User: The target is an invasion associated locus B family protein from Hyphomicrobiales.

Target sequence: MRTAPLHVLLFAASAAFATTAWAQQPKPATQPTKPAAAAPAKPAAAAPAAGSPMLLLESKDWKAITAAGQKGKICFALTEPQKMEPPTLNHGKVYFFLTTRPAESVRNEPMLQVGYTLKEGSKVVLDVDGRKFQMFTRGDSAWLDNNVEPAGLIDALKKGKKLTATGTSGRGNPTNYAFSIAGLSGALDAVAKECK

Starting nanobody, numbered sequentially: EVQLVESGGGLVQPGGSLRLSCAASGFTSSSDIDSWVRQAPGKGLEWVSYIIQSIGIINYADSVKGRFTISRDNSKNTLYLQMNSLRAEDTASYYCARLQLSGDLKYVWGQGTLVTVSS

A model of the two together, with the target as the first chain:
Amino acid sequence: MRTAPLHVLLFAASAAFATTAWAQQPKPATQPTKPAAAAPAKPAAAAPAAGSPMLLLESKDWKAITAAGQKGKICFALTEPQKMEPPTLNHGKVYFFLTTRPAESVRNEPMLQVGYTLKEGSKVVLDVDGRKFQMFTRGDSAWLDNNVEPAGLIDALKKGKKLTATGTSGRGNPTNYAFSIAGLSGALDAVAKECK
Amino acid sequence: EVQLVESGGGLVQPGGSLRLSCAASGFTSSSDIDSWVRQAPGKGLEWVSYIIQSIGIINYADSVKGRFTISRDNSKNTLYLQMNSLRAEDTASYYCARLQLSGDLKYVWGQGTLVTVSS
């Protein structure tokens, strides 16, 4: 009897952010900004503007990023797929996220984001070495079903070798993504340290 | 290659409103981090606002909270900044910037649009 609307509403409610103090870190820095031509003279070399999202570390195939959220600091670990099937489709950019929002007691919340609209009412199935976890879909994103605990997925990922995600495009085509787990533990450690 | 083009700047009296637009061309992702950054005459860059639409994050600098609203229209690949209750200290060149999460985490910048708040 679990429905996608309730979980989507919970995630959507967290989108109503208010700004909070942004912890400014000297390392790692964001990428240099492009010099801009403007009527007043532009700065010579760009440094990251204070308050911008910041890379915590890059751990093999995973990145960890911190940012300010409405109720405090947030952190997320992310990776891109190593392989996308079928190779003949335009998948756009595909990411797997694990998001931590300490002020809201959310830790390592999984989300798949793809570059197309997923078929309405379809599920994404995550597979970690044969253990399966269902995700509900909305638009170009998927989240774990109500009855699936994130801790179970995280435990499987830490012990596993492979993560795949299988979804359905808006036209009904099956899609499959293979993600590396290499560097996951380093990214999760960085997130846990920064977002206690 | 992604290109960003700002528009909507101009001269406005204190208390007025403007809406800035940033049109993106090329491939874009709702997970990229879209920002407004401003530079007042003779000053450094100041972050104004950013949005990461895919994970529902919106944030504002304290100086603009309650007056400015960032939004994105994915169907038009356009980022907006609604600026209300403008003050003289909001006078600046306004730039949109995108941090692409794929690859080397590189910024793409627009060329800027000038906002002047003056009697």
């Amino acid at each position: 009897m679990r429905t996608a609307p309730l979980h989507v509403l919970l995630f959507a409610a967290s989108a109503a952010f208010a700004t909070t103090a942004w912890a400014q870190q000297p390392k790692p820095a964001t990428q240099p900004t492009k010099p801009a031509a403007a009527a007043p003279a532009k700065p010579a070399a760009a440094a990251p503007a204070a308050g911008s999202p910041m890379l915590l570390l890059e751990s093999k195939d995973w990145k960890a990023i911190t940012a300010a959220g409405q109720k405090g600091k947030i952190c997320f670990a992310l990776t891109e797929p190593q392989k996308m099937e079928p190779p003949t489709l335009n998948h756009g950019k595909v990411y797997f996220f694990l998001t931590t929002r300490p002020a809201e007691s959310v830790r390592n919340e999984p989300m798949l984001q793809v570059g197309y609209t997923l078929k309405e009412g379809s599920k994404v199935v995550l597979d970690v070495d044969g253990r399966k976890f269902q995700m509900f879909t909305r638009g170009d994103s998927a989240w774990l079903d109500n009855n699936v605990e994130p801790a179970g997925l995280i435990d499987a990922l830490k012990k596993g070798k492979k993560l795949t995600a299988t979804g359905t495009s808006g036209r009904g085509n099956p899609t499959n993504y293979a993600f590396s787990i290499a560097g996951l533990s380093g990214a999760l450690d960085a997130v846990a340290k920064e977002c206690k | 290659e992604v290109q960003l083009v700002e528009s909507g700047g101009g001269l406005v009296q204190p208390g007025g409103s403007l809406r800035l637009s940033c049109a993106a061309s090329g491939f874009t992702s709702s997970s990229d981090i879209d920002s407004w950054v401003r530079q007042a005459p003779g000053k450094g860059l100041e972050w104004v606002s950013y949005i990461i639409q895919s994970i529902g994050i919106i944030n504002y600098a304290d100086s603009v909270k309650g007056r400015f609203t960032i939004s994105r229209d994915n169907s038009k690949n356009t980022l907006y900044l609604q600026m209300n209750s403008l003050r003289a200290e909001d006078t600046a060149s306004y730039y949109c910037a995108r941090l692409q999460l794929s690859g080397d985490l590189k910024y793409v910048w627009g060329q800027g649009t000038l906002v002047t708040v003056s009697s």

Advisor: All structures and binding outcomes here are computed predictions, not measurements.

User: What is the net effect on binding of the swaps I33N/S54L?

Advisor: A large predicted loss, with no reliable pose. In the parent, CDR1's I33 rests on target P53, while CDR2's S54 grazes target F97, M111 and Q113. Losing a hydrophobic contact or crowding position 54 could each be responsible.

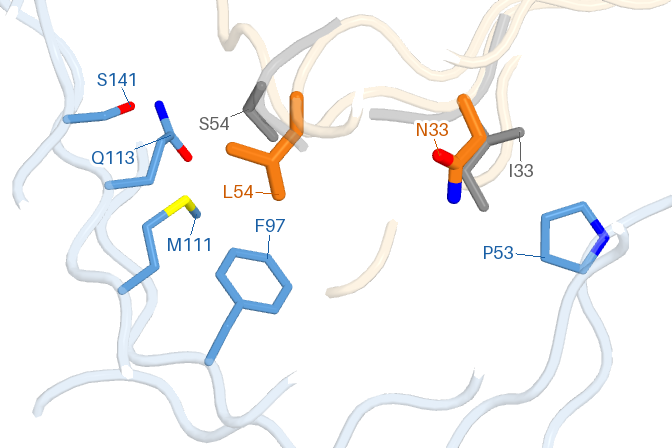
I33N/S54L near target P53, F97, M111 and Q113, with old side chains gray, new ones orange and target residues blue. Only one of the repeated predictions is pictured each time, with dashes for its possible hydrogen bonds; some don't hold up in repeat predictions, and the text doesn't count them.

User: Does the binder attach better after N59M?

Advisor: No, it is predicted to attach about as before. N59 in CDR2 touches target A68, and the longer methionine also reaches G69 and Q70, apparently to no benefit. The parent stays.

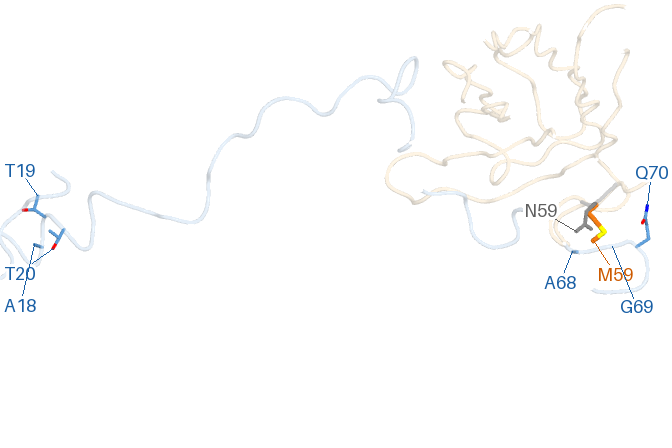
N59M beside target A68, G69 and Q70.

User: Imagine a candidate differing only by S54D/Y107E. How does its affinity compare?

Advisor: Predicted affinity is far lower, and the model cannot place the binder with confidence. Both original residues touch lightly, CDR3's Y107 just brushing target S52. Aspartate may sit badly beside target F97 and M111, but either new charge could be the problem.

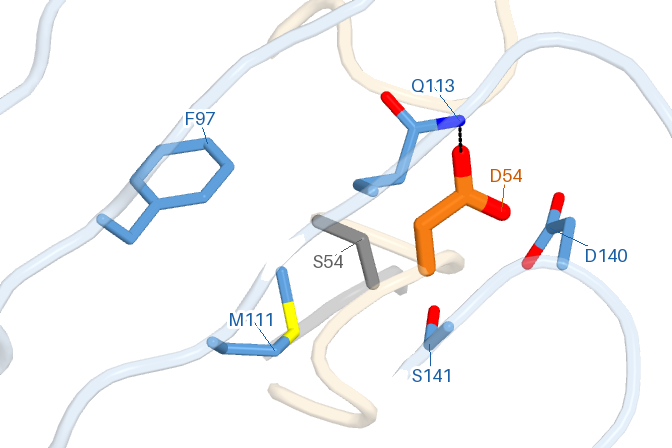
S54D near target F97, M111, Q113 and D140.

User: Is binding impaired by S29P/G103F?

Advisor: Yes, the prediction is weaker binding. Proline keeps CDR1's contact with target K93, while position 103 in CDR3 moves its backbone hydrogen bond from target K63 to E80. The pose shifts, and binder F27 leaves target G92 and K93. Both swaps restrict the backbone, which may strain the loops.

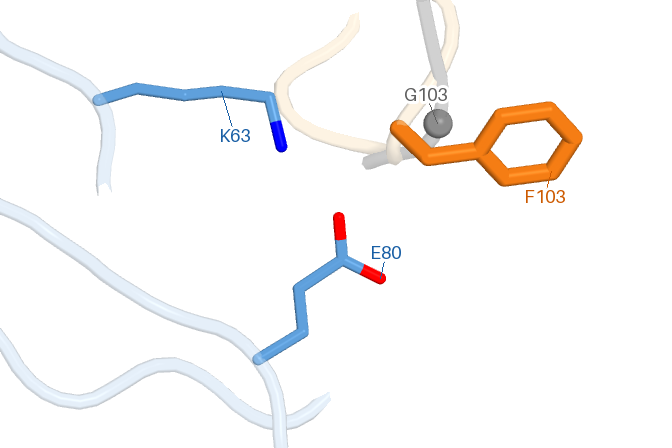
G103F with target K63 and E80.

User: What does I33Y/L101Y do to binding overall?

Advisor: No net effect is predicted. Binder Y33 keeps target P53 and adds S52. In CDR3, Y101 retains leucine's backbone bond to target K63 and its contacts with L78, Y95 and F97, adding I65 and F76. The rings fit, but losses elsewhere, including binder W47 against target G51, may offset the gains.

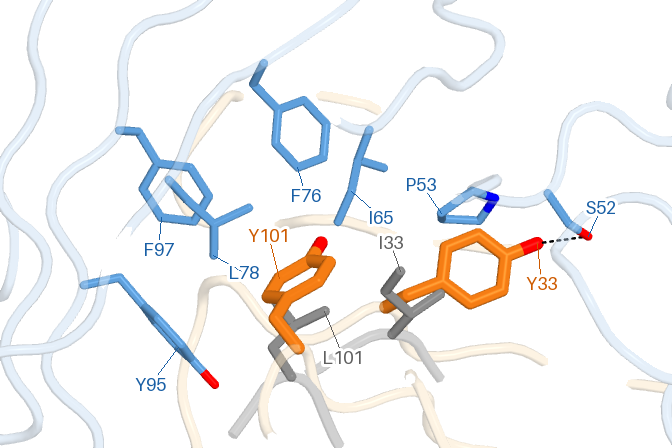
I33Y/L101Y among target S52, P53, I65, F76, L78, Y95 and F97.

User: Does I57F make the binder attach better?

Advisor: No, it is expected to attach less well. I57 in CDR2 lies against target I74, and phenylalanine extends to F76, T99 and R101. The pose shifts and binder N59 loses target A68, though the contacts don't clearly explain the decline.

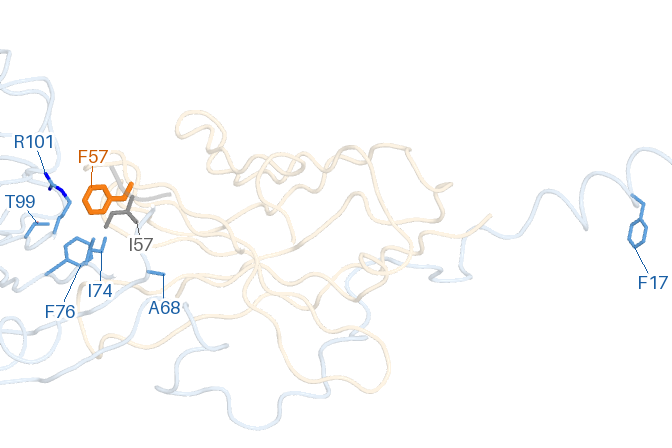
I57F near target I74, F76, T99 and R101.

User: How would affinity compare with S31R/S54K?

Advisor: It is predicted to be much lower, with no dependable pose. CDR1's small S31 nestles against target Y95 and F97 and hydrogen-bonds to Q113. Long, positive side chains probably fit poorly here or at nearby 54, though their effects can't be separated.

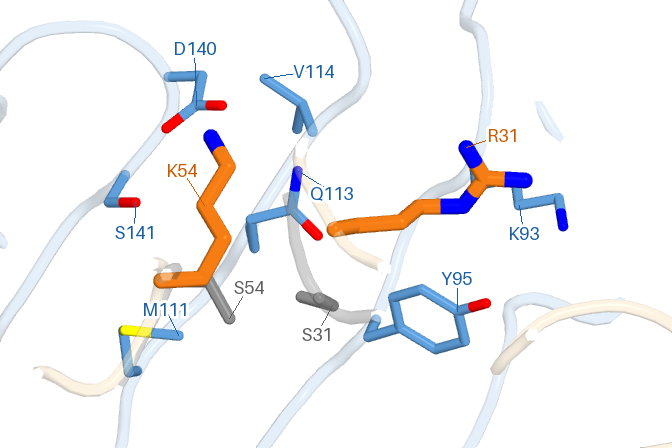
S31R/S54K, overlaid on the parent's pose, near target Y95, M111, Q113 and D140.

User: Does S54A alone impair binding?

Advisor: No, predicted binding is preserved. Alanine still skims target M111 and Q113, so serine's hydroxyl seems dispensable. Small size may matter more, although leucine, aspartate and lysine each came with a second swap. The parent keeps serine.

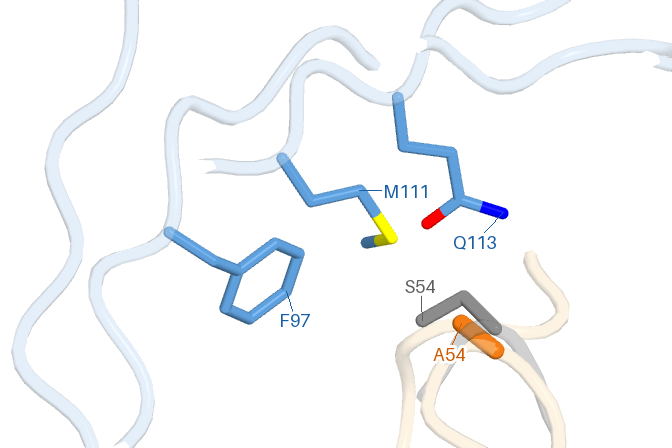
S54A beside target F97, M111 and Q113.

User: What is the net effect of S102D?

Advisor: Essentially none is predicted. In CDR3, aspartate turns serine's hydrogen bond with target K93 into a salt bridge and keeps the backbone bond to target Y95. Binder F27 loses its touch on K93, and the cost of desolvating a charge may also cancel the benefit.

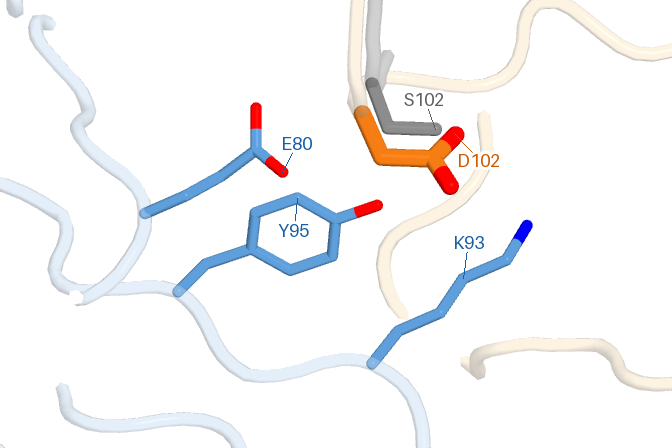
S102D with target E80, K93 and Y95.

User: Does the binder hold on better after L105V?

Advisor: Yes, it is predicted to attach better, and this candidate becomes the parent. Like leucine, this CDR3 valine touches target L55 and K63. As the pose adjusts, binder L99 meets target P53, and binder Y50 replaces N59 against target A68. The shorter side chain may let the loop settle more snugly.

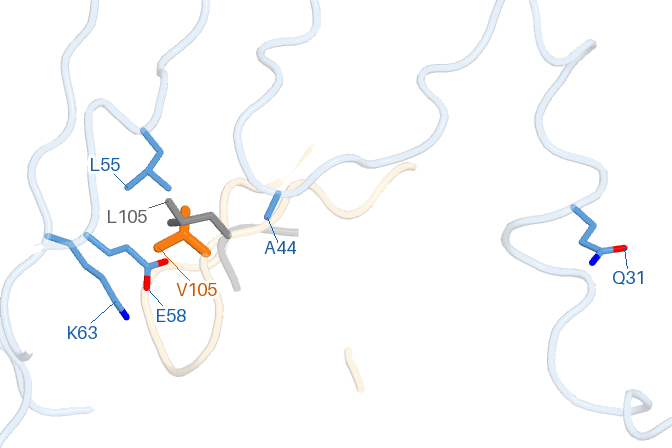
L105V near target L55, E58 and K63.

User: Suppose the new parent takes S30Q/I57L. How does affinity compare?

Advisor: Modelled affinity is comparable, and neither swap is kept. CDR1's S30 hydrogen-bonds to target D140, which glutamine only grazes, and L57 loosens the contact with target I74. New contacts, such as binder I55 with target F97, may compensate.

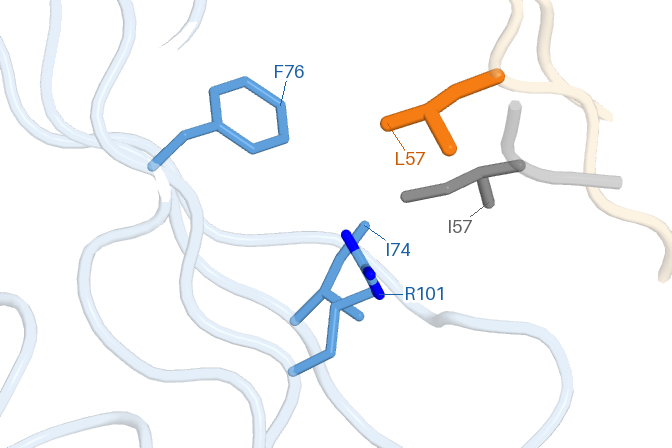
I57L near target I74, F76 and R101.

User: Is binding impaired by S35F/V105L?

Advisor: Yes, it is predicted to weaken. Binder S35 hardly reaches target P53, whereas phenylalanine contacts both P48 and P53. Leucine at 105 still meets target L55 and K63, but binder L99 loses P53. Undoing the helpful valine swap could explain the decline, so phenylalanine's own effect is unclear.

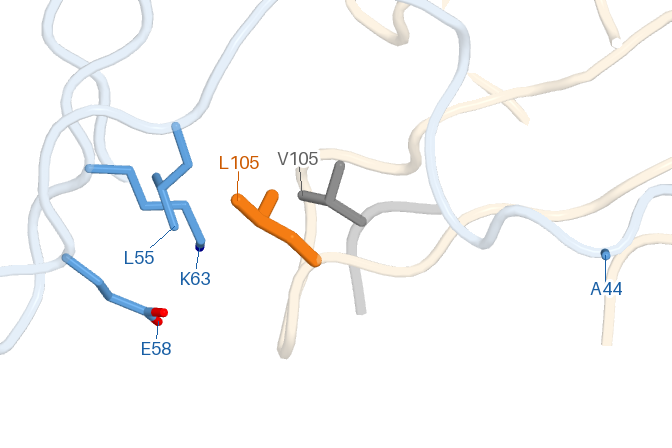
V105L beside target L55, E58 and K63.

User: What is the net result of Y107D?

Advisor: A large loss in predicted binding. In this parent, Y107 lies against target P48 and hydrogen-bonds to the backbone of P53. Aspartate loses both interactions and, in a shifted pose, only brushes target K42 and residues near the N-terminus. A short, charged group seems a poor substitute for a ring against proline.

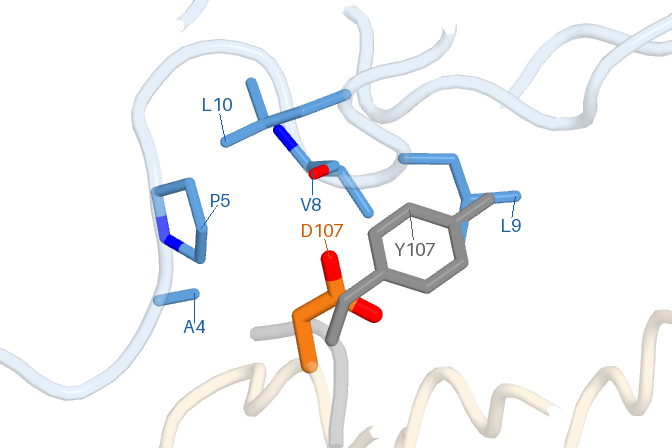
Y107D, with the parent overlaid on the new pose, near target A4, P5, V8, L9 and L10.

User: Does the binder attach better with Y107P?

Advisor: No, the model has it attaching less well, though the drop is smaller than with aspartate. Proline makes no lasting contact with the target. Since an uncharged replacement also loses ground, tyrosine's reach and hydrogen bonding probably matter.

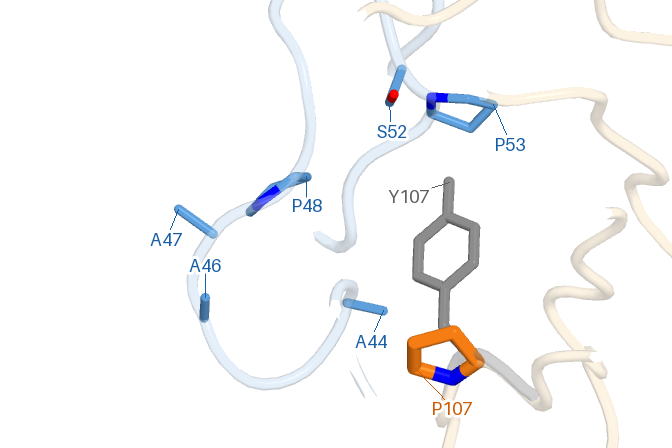
Y107P near target A47, P48, S52 and P53.

User: Picture the parent with S31M/Y107S. How does its affinity compare?

Advisor: Computed affinity is far lower. Binder M31 keeps target Y95 and F97 but loses serine's bond to Q113, and S107 has no stable partner. Binder S29 and S30 also lose hydrogen bonds. The result fits the other tyrosine replacements, though methionine may contribute.

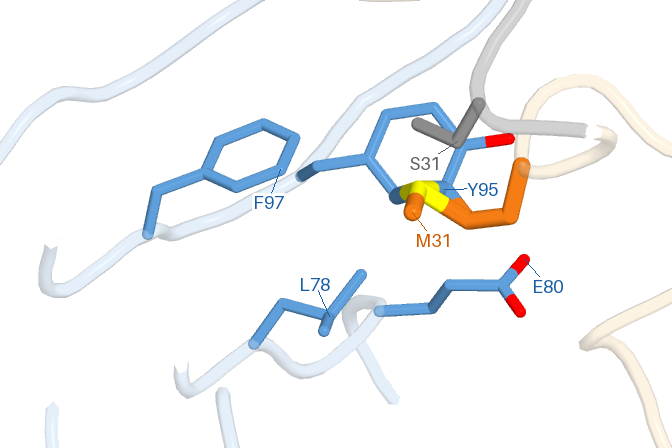
S31M, with the parent overlaid on the new pose, near target L78, E80, Y95 and F97.

User: Is binding impaired by S30I/I55L?

Advisor: Not at all; it is predicted to improve, and both swaps enter the parent. Binder I30 gives up the hydrogen bond to target D140 and leans on Q113. In CDR2, leucine keeps isoleucine's contacts with target F76 and M111 and adds F97. Better nonpolar packing plausibly outweighs the hydrogen bonds CDR1 loses, but neither swap can be credited alone.

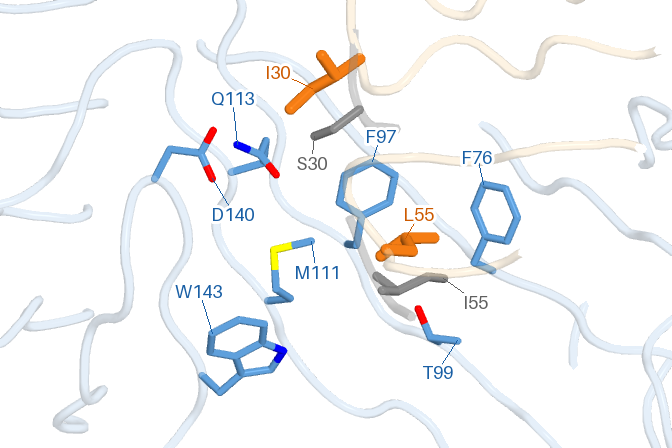
S30I/I55L among target F76, F97, M111, Q113 and D140.

User: What is the net effect of I52Q/K106H?

Advisor: A predicted net gain, so both are carried forward. In CDR2, I52 contacts target F76, while glutamine just grazes F97. Position 106 in CDR3 has no persistent target contact as lysine or histidine. These contacts don't explain the gain, which may come from the shifted pose: binder F27 meets target G92 and K93, and framework V37 meets target P48.

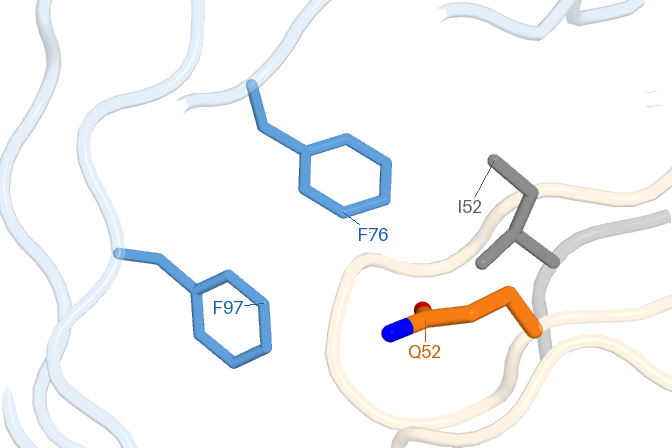
I52Q near target F76 and F97.

User: Which design is best overall, and what does this target want?

Advisor: The best carries S30I/I52Q/I55L/L105V/K106H. It has a confidently modelled interface and is predicted to bind far better than the start.

Its sequence: EVQLVESGGGLVQPGGSLRLSCAASGFTSISDIDSWVRQAPGKGLEWVSYIQQSLGIINYADSVKGRFTISRDNSKNTLYLQMNSLRAEDTASYYCARLQLSGDVHYVWGQGTLVTVSS

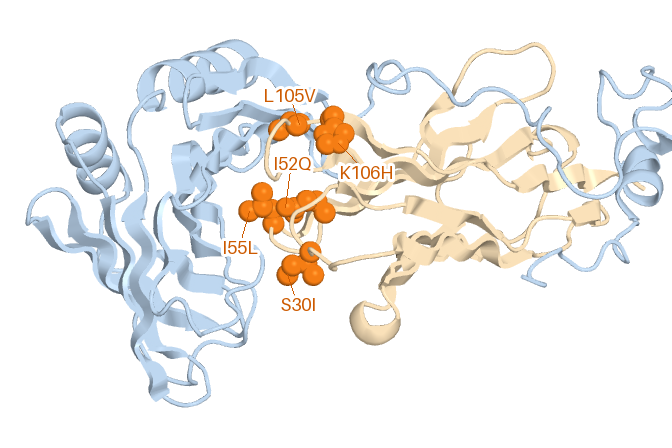
The final complex, with the target pale blue, the binder pale orange and side chains differing from the start as orange spheres.

The predictions favor nonpolar side chains across the target's strands. Binder L55 covers target F76, F97 and M111, binder I57 meets I74 and F76, and binder L101 lies on I65, L78, Y95 and F97. At 105, valine is preferred to leucine against target L55 and K63.

They also favor tyrosine at binder 107, against target P48 and bonded to P53's backbone, with binder I33, Y50 and L99 gathered around P53. Backbone hydrogen bonds from binder 101 to 103 hold CDR3 to target K63, E80 and Y95.

Small residues at binder 31 and 54 and glycine at 103 look safest, although the evidence against larger ones comes from paired swaps. The predictions argue against replacing Y107 or putting phenylalanine at 57, and an extra contact or salt bridge alone is no promise of tighter binding.